The target is a 2Fe-2S iron-sulfur cluster-binding protein from Effusibacillus, possibly a single domain of it.

Target sequence: MKKSKVRIMPHNKSVEVRTGTMFLTAAILARVPLQHRCGGKGSCGTCKARIDSQFPLSSLTRWEERLLSQEEIGDGFRLSCQCRVTGESTLTVPESPLQRIVKQHLKPQ

Starting binder: GPNVSAEEFLRVLEDYAEGHEEDERAVRLLAEHPEKLDAVMADFVKEMGEENFYRMYRRAMAR

Folding the sequences together gives this model.
């Protein structure tokens, strides 16, 4: 059974997982925080991450078409619970909403 | 809905951030700046949506 390395940014952690493993599972195994409030069912869109992959990824699911904007799709975003590892890849986890909001209010002048 | 105090909002954020190290650090930093809590709450409620925020509130208060 073939394993592939998934690098997870910006945390710079890596995990080797079997081909076919969900990217969300890869993040969990690497102990990288990635939102997944619906538990990986695809219905909430909180598991968005940019995926760069050595080999082609599966076609967008119906949930991804509904929950990702055309700009996000063009930038390489997928729902990590709807997308499975096909080869060596980089998963880039976006900044959480809380991180962004706190930074906006606590920035030095 | 009920008024949400600064202390209650921090409890909501602690529950939200549980298990997510970066968010937990952000909550600790925010707790050191109580003058910012009202503005952060307004933006957080806007981001999450009122219905979802009140669900989060009820969960945090029940713990």

All the structures and binding effects described here came from computation, and none was measured in an experiment.

The first mutant, M48Q, was predicted to bind about as tightly as the starting design. Met48, in the binder's third helix, had rested against the target's Pro97. Glutamine instead hydrogen-bonded to the target's Gln35 and the backbone of Arg37. Trading a nonpolar contact for polar ones apparently came out even, and the starting design remained the baseline.

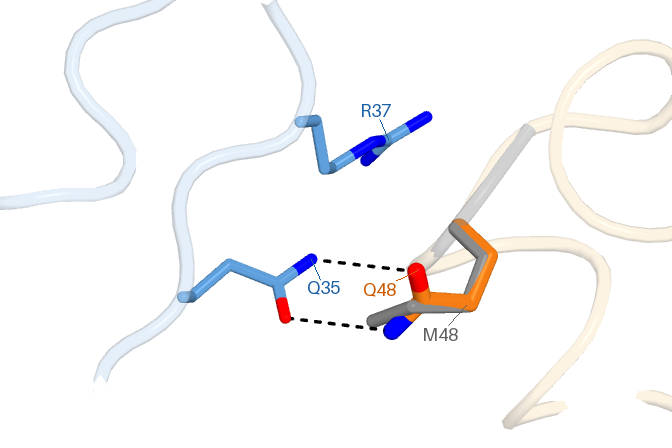
M48Q near Gln35 and Arg37, with the old side chain in gray, the new one in orange and target residues in blue. These views use one predicted model apiece and draw its polar contacts as dashes; only those that persist from model to model count as bonds in the text.

E22R/A39N also left predicted affinity about where it was. In the second helix, Glu22 had made a backbone hydrogen bond with the target's Gln99, whereas arginine lay against that residue. Position 39, in the third helix, only grazed the target's His105 as either alanine or asparagine. Neither change was kept.

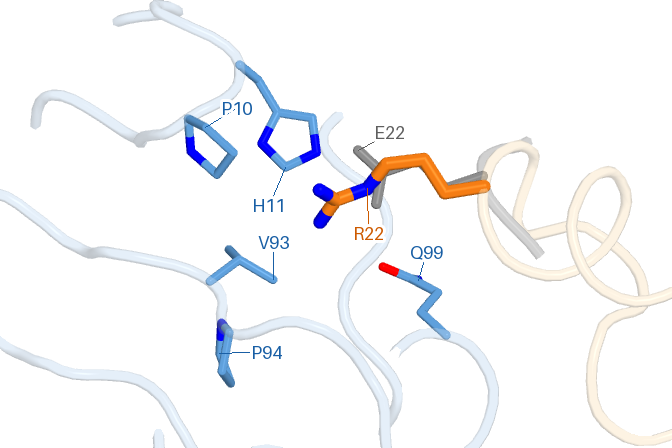
E22R with the target's Pro10, His11, Val93, Pro94 and Gln99.

D23W/A26I, two changes in the second helix, was neither a better nor a poorer predicted binder. Asp23 had hydrogen-bonded to the target's Gln35 and Ser96 while touching Leu98. Tryptophan kept the Ser96 bond and spread across Pro33, Leu98 and Gln99, and Ile26 added Leu98 to alanine's contact with Val102. The loss of the hydrogen bonds to Gln35 and Gln99 may have offset the extra packing. The baseline stayed the same.

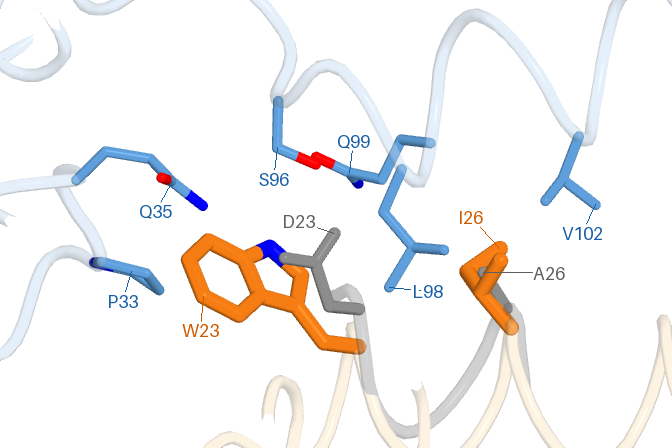
D23W/A26I among the target's Pro33, Gln35, Ser96, Leu98, Gln99 and Val102.

Y16F/E22K was expected to have little effect on affinity and was set aside. In the first helix, Phe16 preserved tyrosine's contacts with the target's Arg37 and Leu98 and also reached Gln35. Lys22 retained the backbone hydrogen bond to Gln99, so reversing the charge there seemed to matter little.

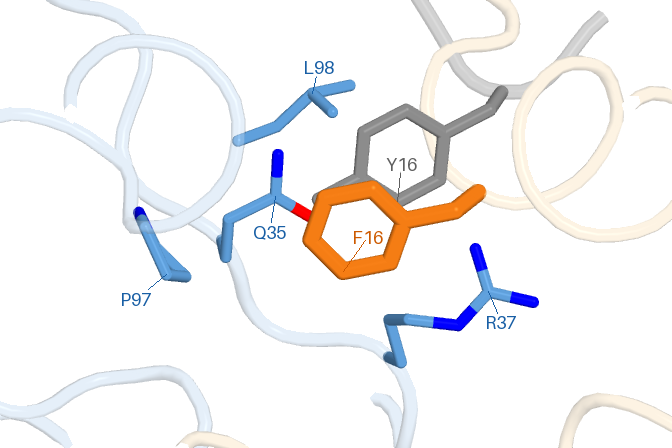
Y16F beside the target's Gln35, Arg37, Pro97 and Leu98.

D23F/L29R was predicted to bind much more tightly and became the new baseline. Phe23 gave up aspartate's hydrogen bonds and settled against the target's Leu98, Gln99 and Val102, a largely nonpolar patch well suited to an aromatic ring. Further along the second helix, Arg29 touched the target's Leu106, just as leucine had.

The binder also shifted on the target. It lost a few contacts along the target's helix, but its Tyr16 reached Pro33, and two salt bridges formed, from its Asp15 to Arg31 and from its Glu18 to Lys13. The contacts pointed to Phe23 as the likelier cause, although this double mutant could not separate the two changes.

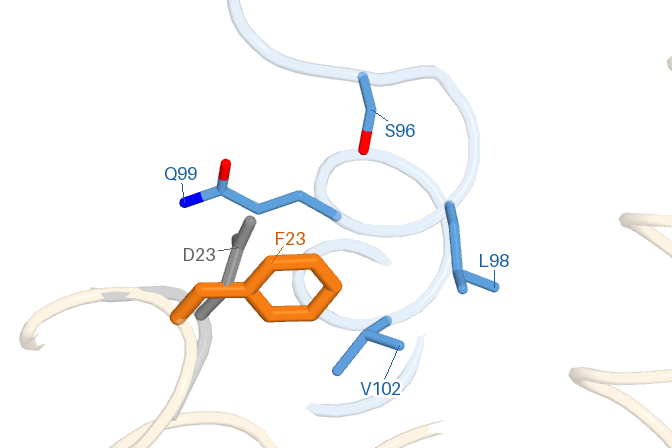
D23F with the target's Ser96, Leu98, Gln99 and Val102.

Y16F, now on its own, made no appreciable difference to predicted binding. In the shifted pose, Tyr16 lay against the target's Pro33 and Leu98 and hydrogen-bonded to Gln35. Phenylalanine lost that bond but kept both packing contacts, suggesting that the ring mattered more than the hydroxyl. Tyrosine stayed in the baseline.

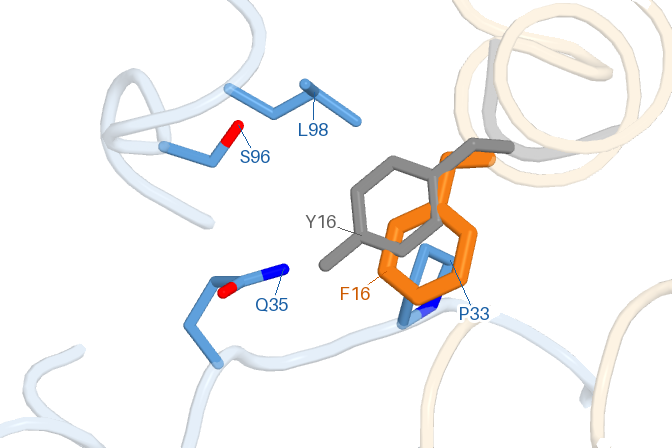
Y16F near the target's Pro33, Gln35, Ser96 and Leu98.

D38L was expected to enhance affinity and was carried into the baseline. Neither aspartate nor leucine at this third-helix position made lasting contact with the target. Nearby, however, the binder's Val40 gained contacts with the target's Ile101 and Val102, while Tyr16 lost its bond to Gln35. Leucine favors helices more than aspartate does and may have steadied this one, but no direct contact explained the gain.

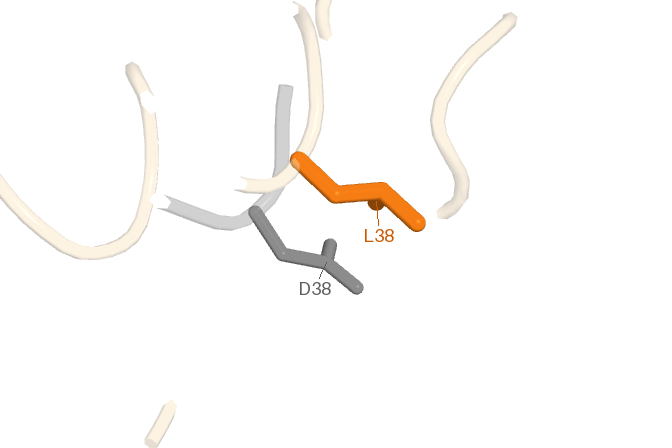
D38L, with no target residue close enough to be shown.

H20E/F23Y was a far poorer predicted binder and was dropped. His20, in the loop after the first helix, had rested on the target's Pro10 and His11, and glutamate left them to hydrogen-bond with Gln99. Tyr23 touched Gln99 but no longer Leu98 or Val102, and the salt bridges from the binder's Asp15 and Glu18 disappeared. The added hydroxyl may have been a poor match for the nonpolar patch, though the loop change could also have been responsible.

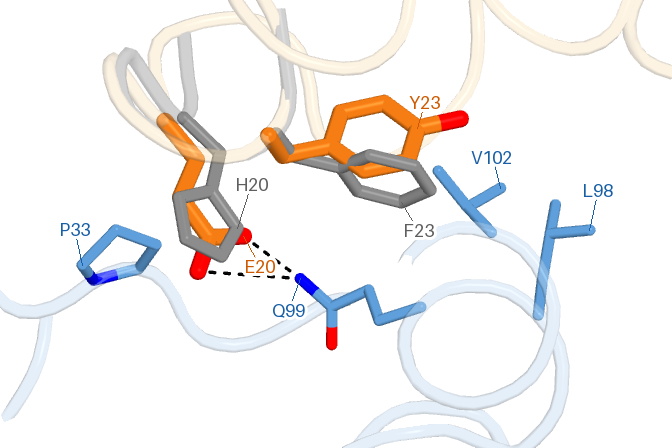
H20E/F23Y with the target's Pro33, Leu98, Gln99 and Val102.

F23D/R29L, which restored two starting residues while keeping Leu38, was predicted to bind much more weakly. Asp23 returned to its hydrogen bonds with the target's Gln35 and Ser96, and Leu29 still touched Leu106. The binder moved, recovering several of its original contacts but losing the salt bridges to Arg31 and Lys13 and the contact between its Tyr16 and Pro33. This supported the idea that the earlier pair of changes had held the more favorable pose, and both stayed in the baseline.

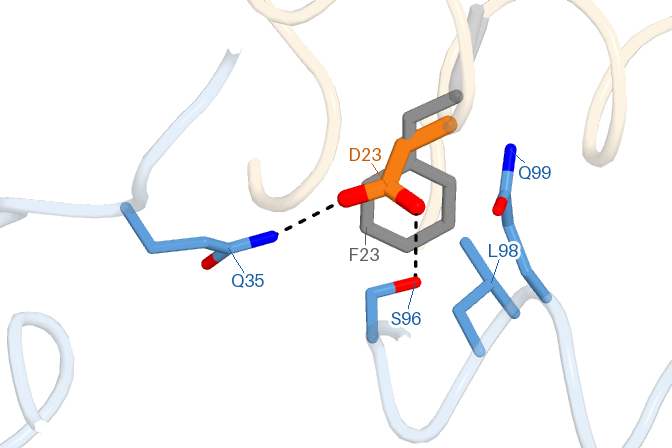
F23D beside the target's Gln35, Ser96, Leu98 and Gln99.

Y16T/F23A was expected to reduce affinity sharply and was not kept. Both aromatic rings had leaned on the target's Leu98. Without them, Thr16 had no consistent partner and Ala23 only brushed Leu98. The pose shifted, the binder's Asp15 and Glu18 lost their salt bridges, and its His20 left Pro10. The small side chains probably could not cover the exposed leucine, though their separate costs were unknown.

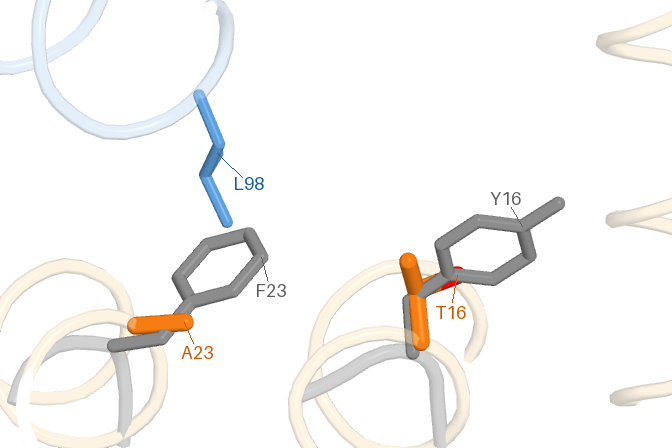
Y16T/F23A around the target's Leu98.

With D15H, the binder was predicted to bind far more weakly. Asp15, in the first helix, had paired with the target's Arg31, whereas histidine merely skimmed Pro33. The binder's Glu18 also lost its salt bridge to Lys13, and its Arg59 lost a hydrogen bond to the backbone of Arg31. This single change suggested that the negative charge anchored a small network, perhaps also easing the repulsion between the two arginines. Aspartate was retained.

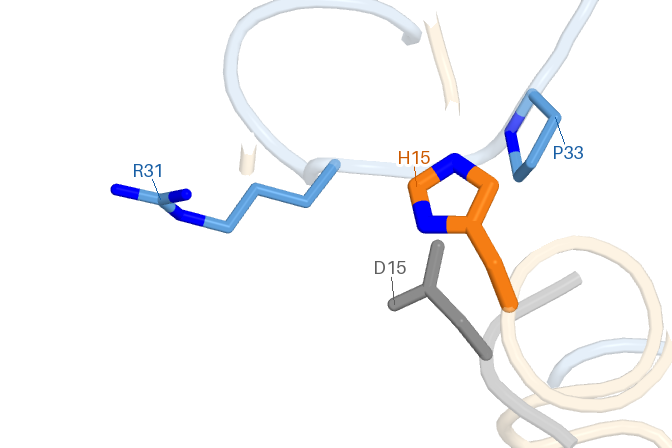
D15H next to the target's Arg31 and Pro33.

R29P was a poorer predicted binder than the baseline and was discarded. Proline scarcely reached the target's Leu106, which arginine had packed against, and the binder's Lys36 lost its hydrogen bond to the backbone of His105. Proline cannot donate a backbone hydrogen bond, so it may also have distorted the second helix.

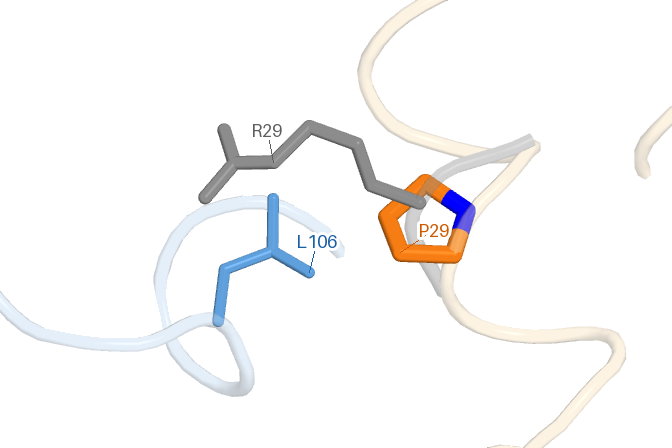
R29P near the target's Leu106.

R29I left predicted binding essentially unchanged, and arginine stayed. Isoleucine maintained the contact with the target's Leu106, so the position appeared to need some hydrocarbon surface and no particular charge. That made it more likely that Phe23 had driven the gain from D23F/L29R.

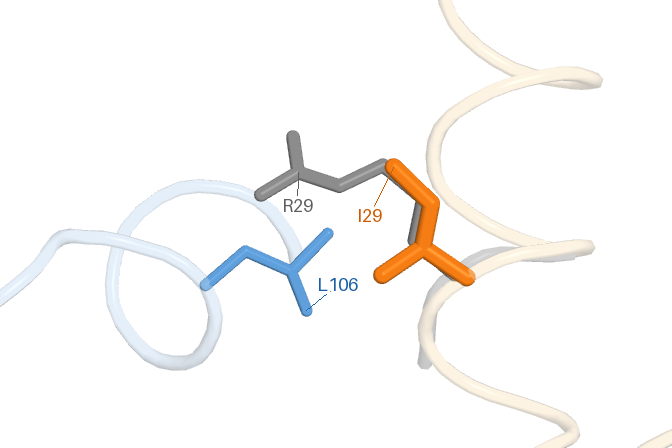
R29I near the target's Leu106.

G19K was expected to reduce affinity greatly and went no further. Gly19, in the loop between the first two helices, had lightly touched the target's Pro10 and His11, and lysine found no stable partner. So small a loss of contact did not explain the result. The loop may need a backbone shape that glycine adopts easily, or a positive charge may be unwelcome near this basic part of the target.

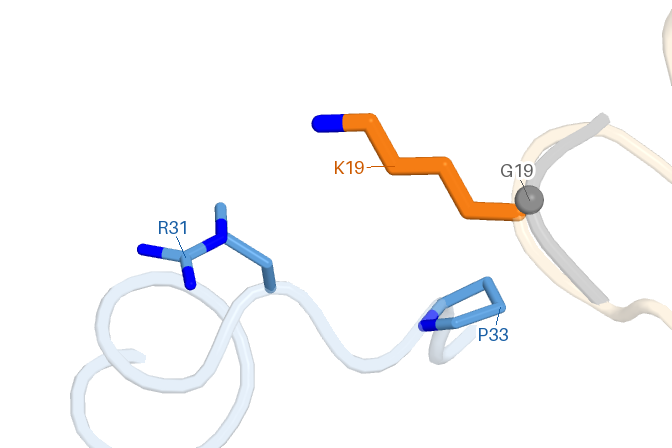
G19K with the target's Arg31 and Pro33.

F23I/L30F was predicted to bind much more weakly, leaving the baseline in place. Ile23 touched the same target residues as phenylalanine: Leu98, Gln99 and Val102. In the same helix, Leu30 had contacted Val102 and Leu106, while the larger Phe30 lay on His105 and Leu106. The binder's His20 left Pro10, and the salt bridges to Arg31 and Lys13 broke. Either change could have altered how the helix sat, so keeping the same neighbors at position 23 was evidently not enough.

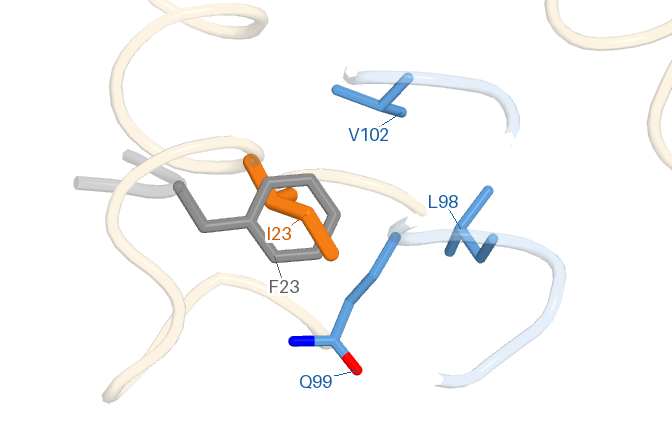
F23I against the target's Leu98, Gln99 and Val102.

Y16K/K36Y was likewise a much poorer predicted binder and was not adopted. Lys16 still touched the target's Pro33 and Leu98, but Tyr36, in the third helix, lost lysine's hydrogen bond to the backbone of His105. The salt bridges from the binder's Asp15 and Glu18 vanished, as did the bond from its Arg59 to Arg31. A new positive charge beside Asp15 may have disturbed that network, though the two changes were not tested separately.

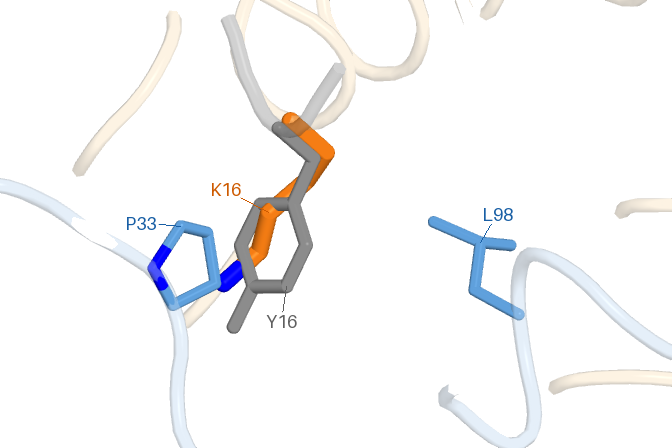
Y16K beside the target's Pro33 and Leu98.

A26L/E47D was expected to leave affinity roughly unchanged and was not carried forward. Ala26 had only grazed the target's Val102 and Leu106, while leucine packed against Lys103 and Leu106. In the third helix, the shorter Asp47 lost glutamate's salt bridge to the target's Arg100. A gain and a loss may have canceled, or both may have been minor.

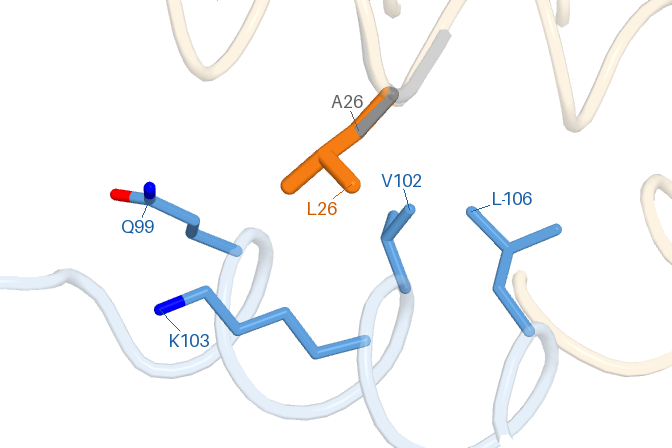
A26L with the target's Gln99, Val102, Lys103 and Leu106.

The best design overall was D23F/L29R/D38L. It was predicted to bind much more tightly than the starting binder, and its interface was modeled with confidence.

Final binder: GPNVSAEEFLRVLEDYAEGHEEFERAVRRLAEHPEKLLAVMADFVKEMGEENFYRMYRRAMAR

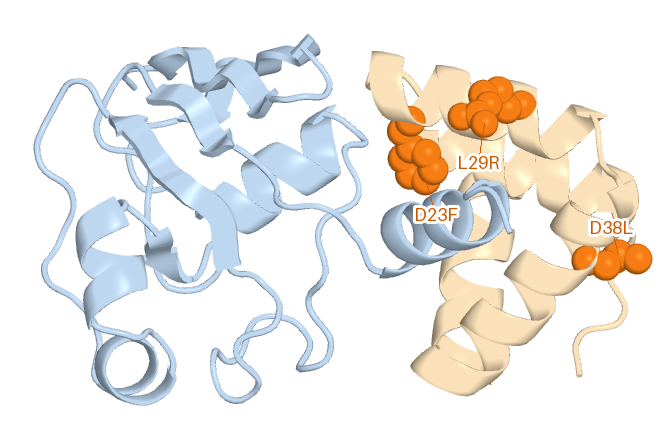
The final complex, with the target in pale blue, the binder in pale orange and the side chains that differ from the start as orange spheres.

For this target, the predictions favored nonpolar cover for the helix bearing Leu98, Ile101, Val102 and Leu106. The binder's Phe23 appeared central, with an aromatic ring at position 16, either tyrosine or phenylalanine, spanning the target's Pro33 and Leu98. The binder's Leu13, Leu30, Val40, Phe44 and Met56 completed that surface. Position 29 accepted arginine or isoleucine against the target's Leu106, and leucine was preferred to aspartate at position 38, away from the interface.

The predictions also favored acidic residues facing the target's basic edge, above all the binder's Asp15 opposite Arg31, with Glu18 opposite Lys13. Most large drops in predicted affinity came with the loss of both salt bridges. The changes to avoid were histidine at binder position 15, lysine in place of Gly19 and proline at 29. Replacing Phe23 or removing the ring at 16 also looked risky, although those changes were only tested in pairs.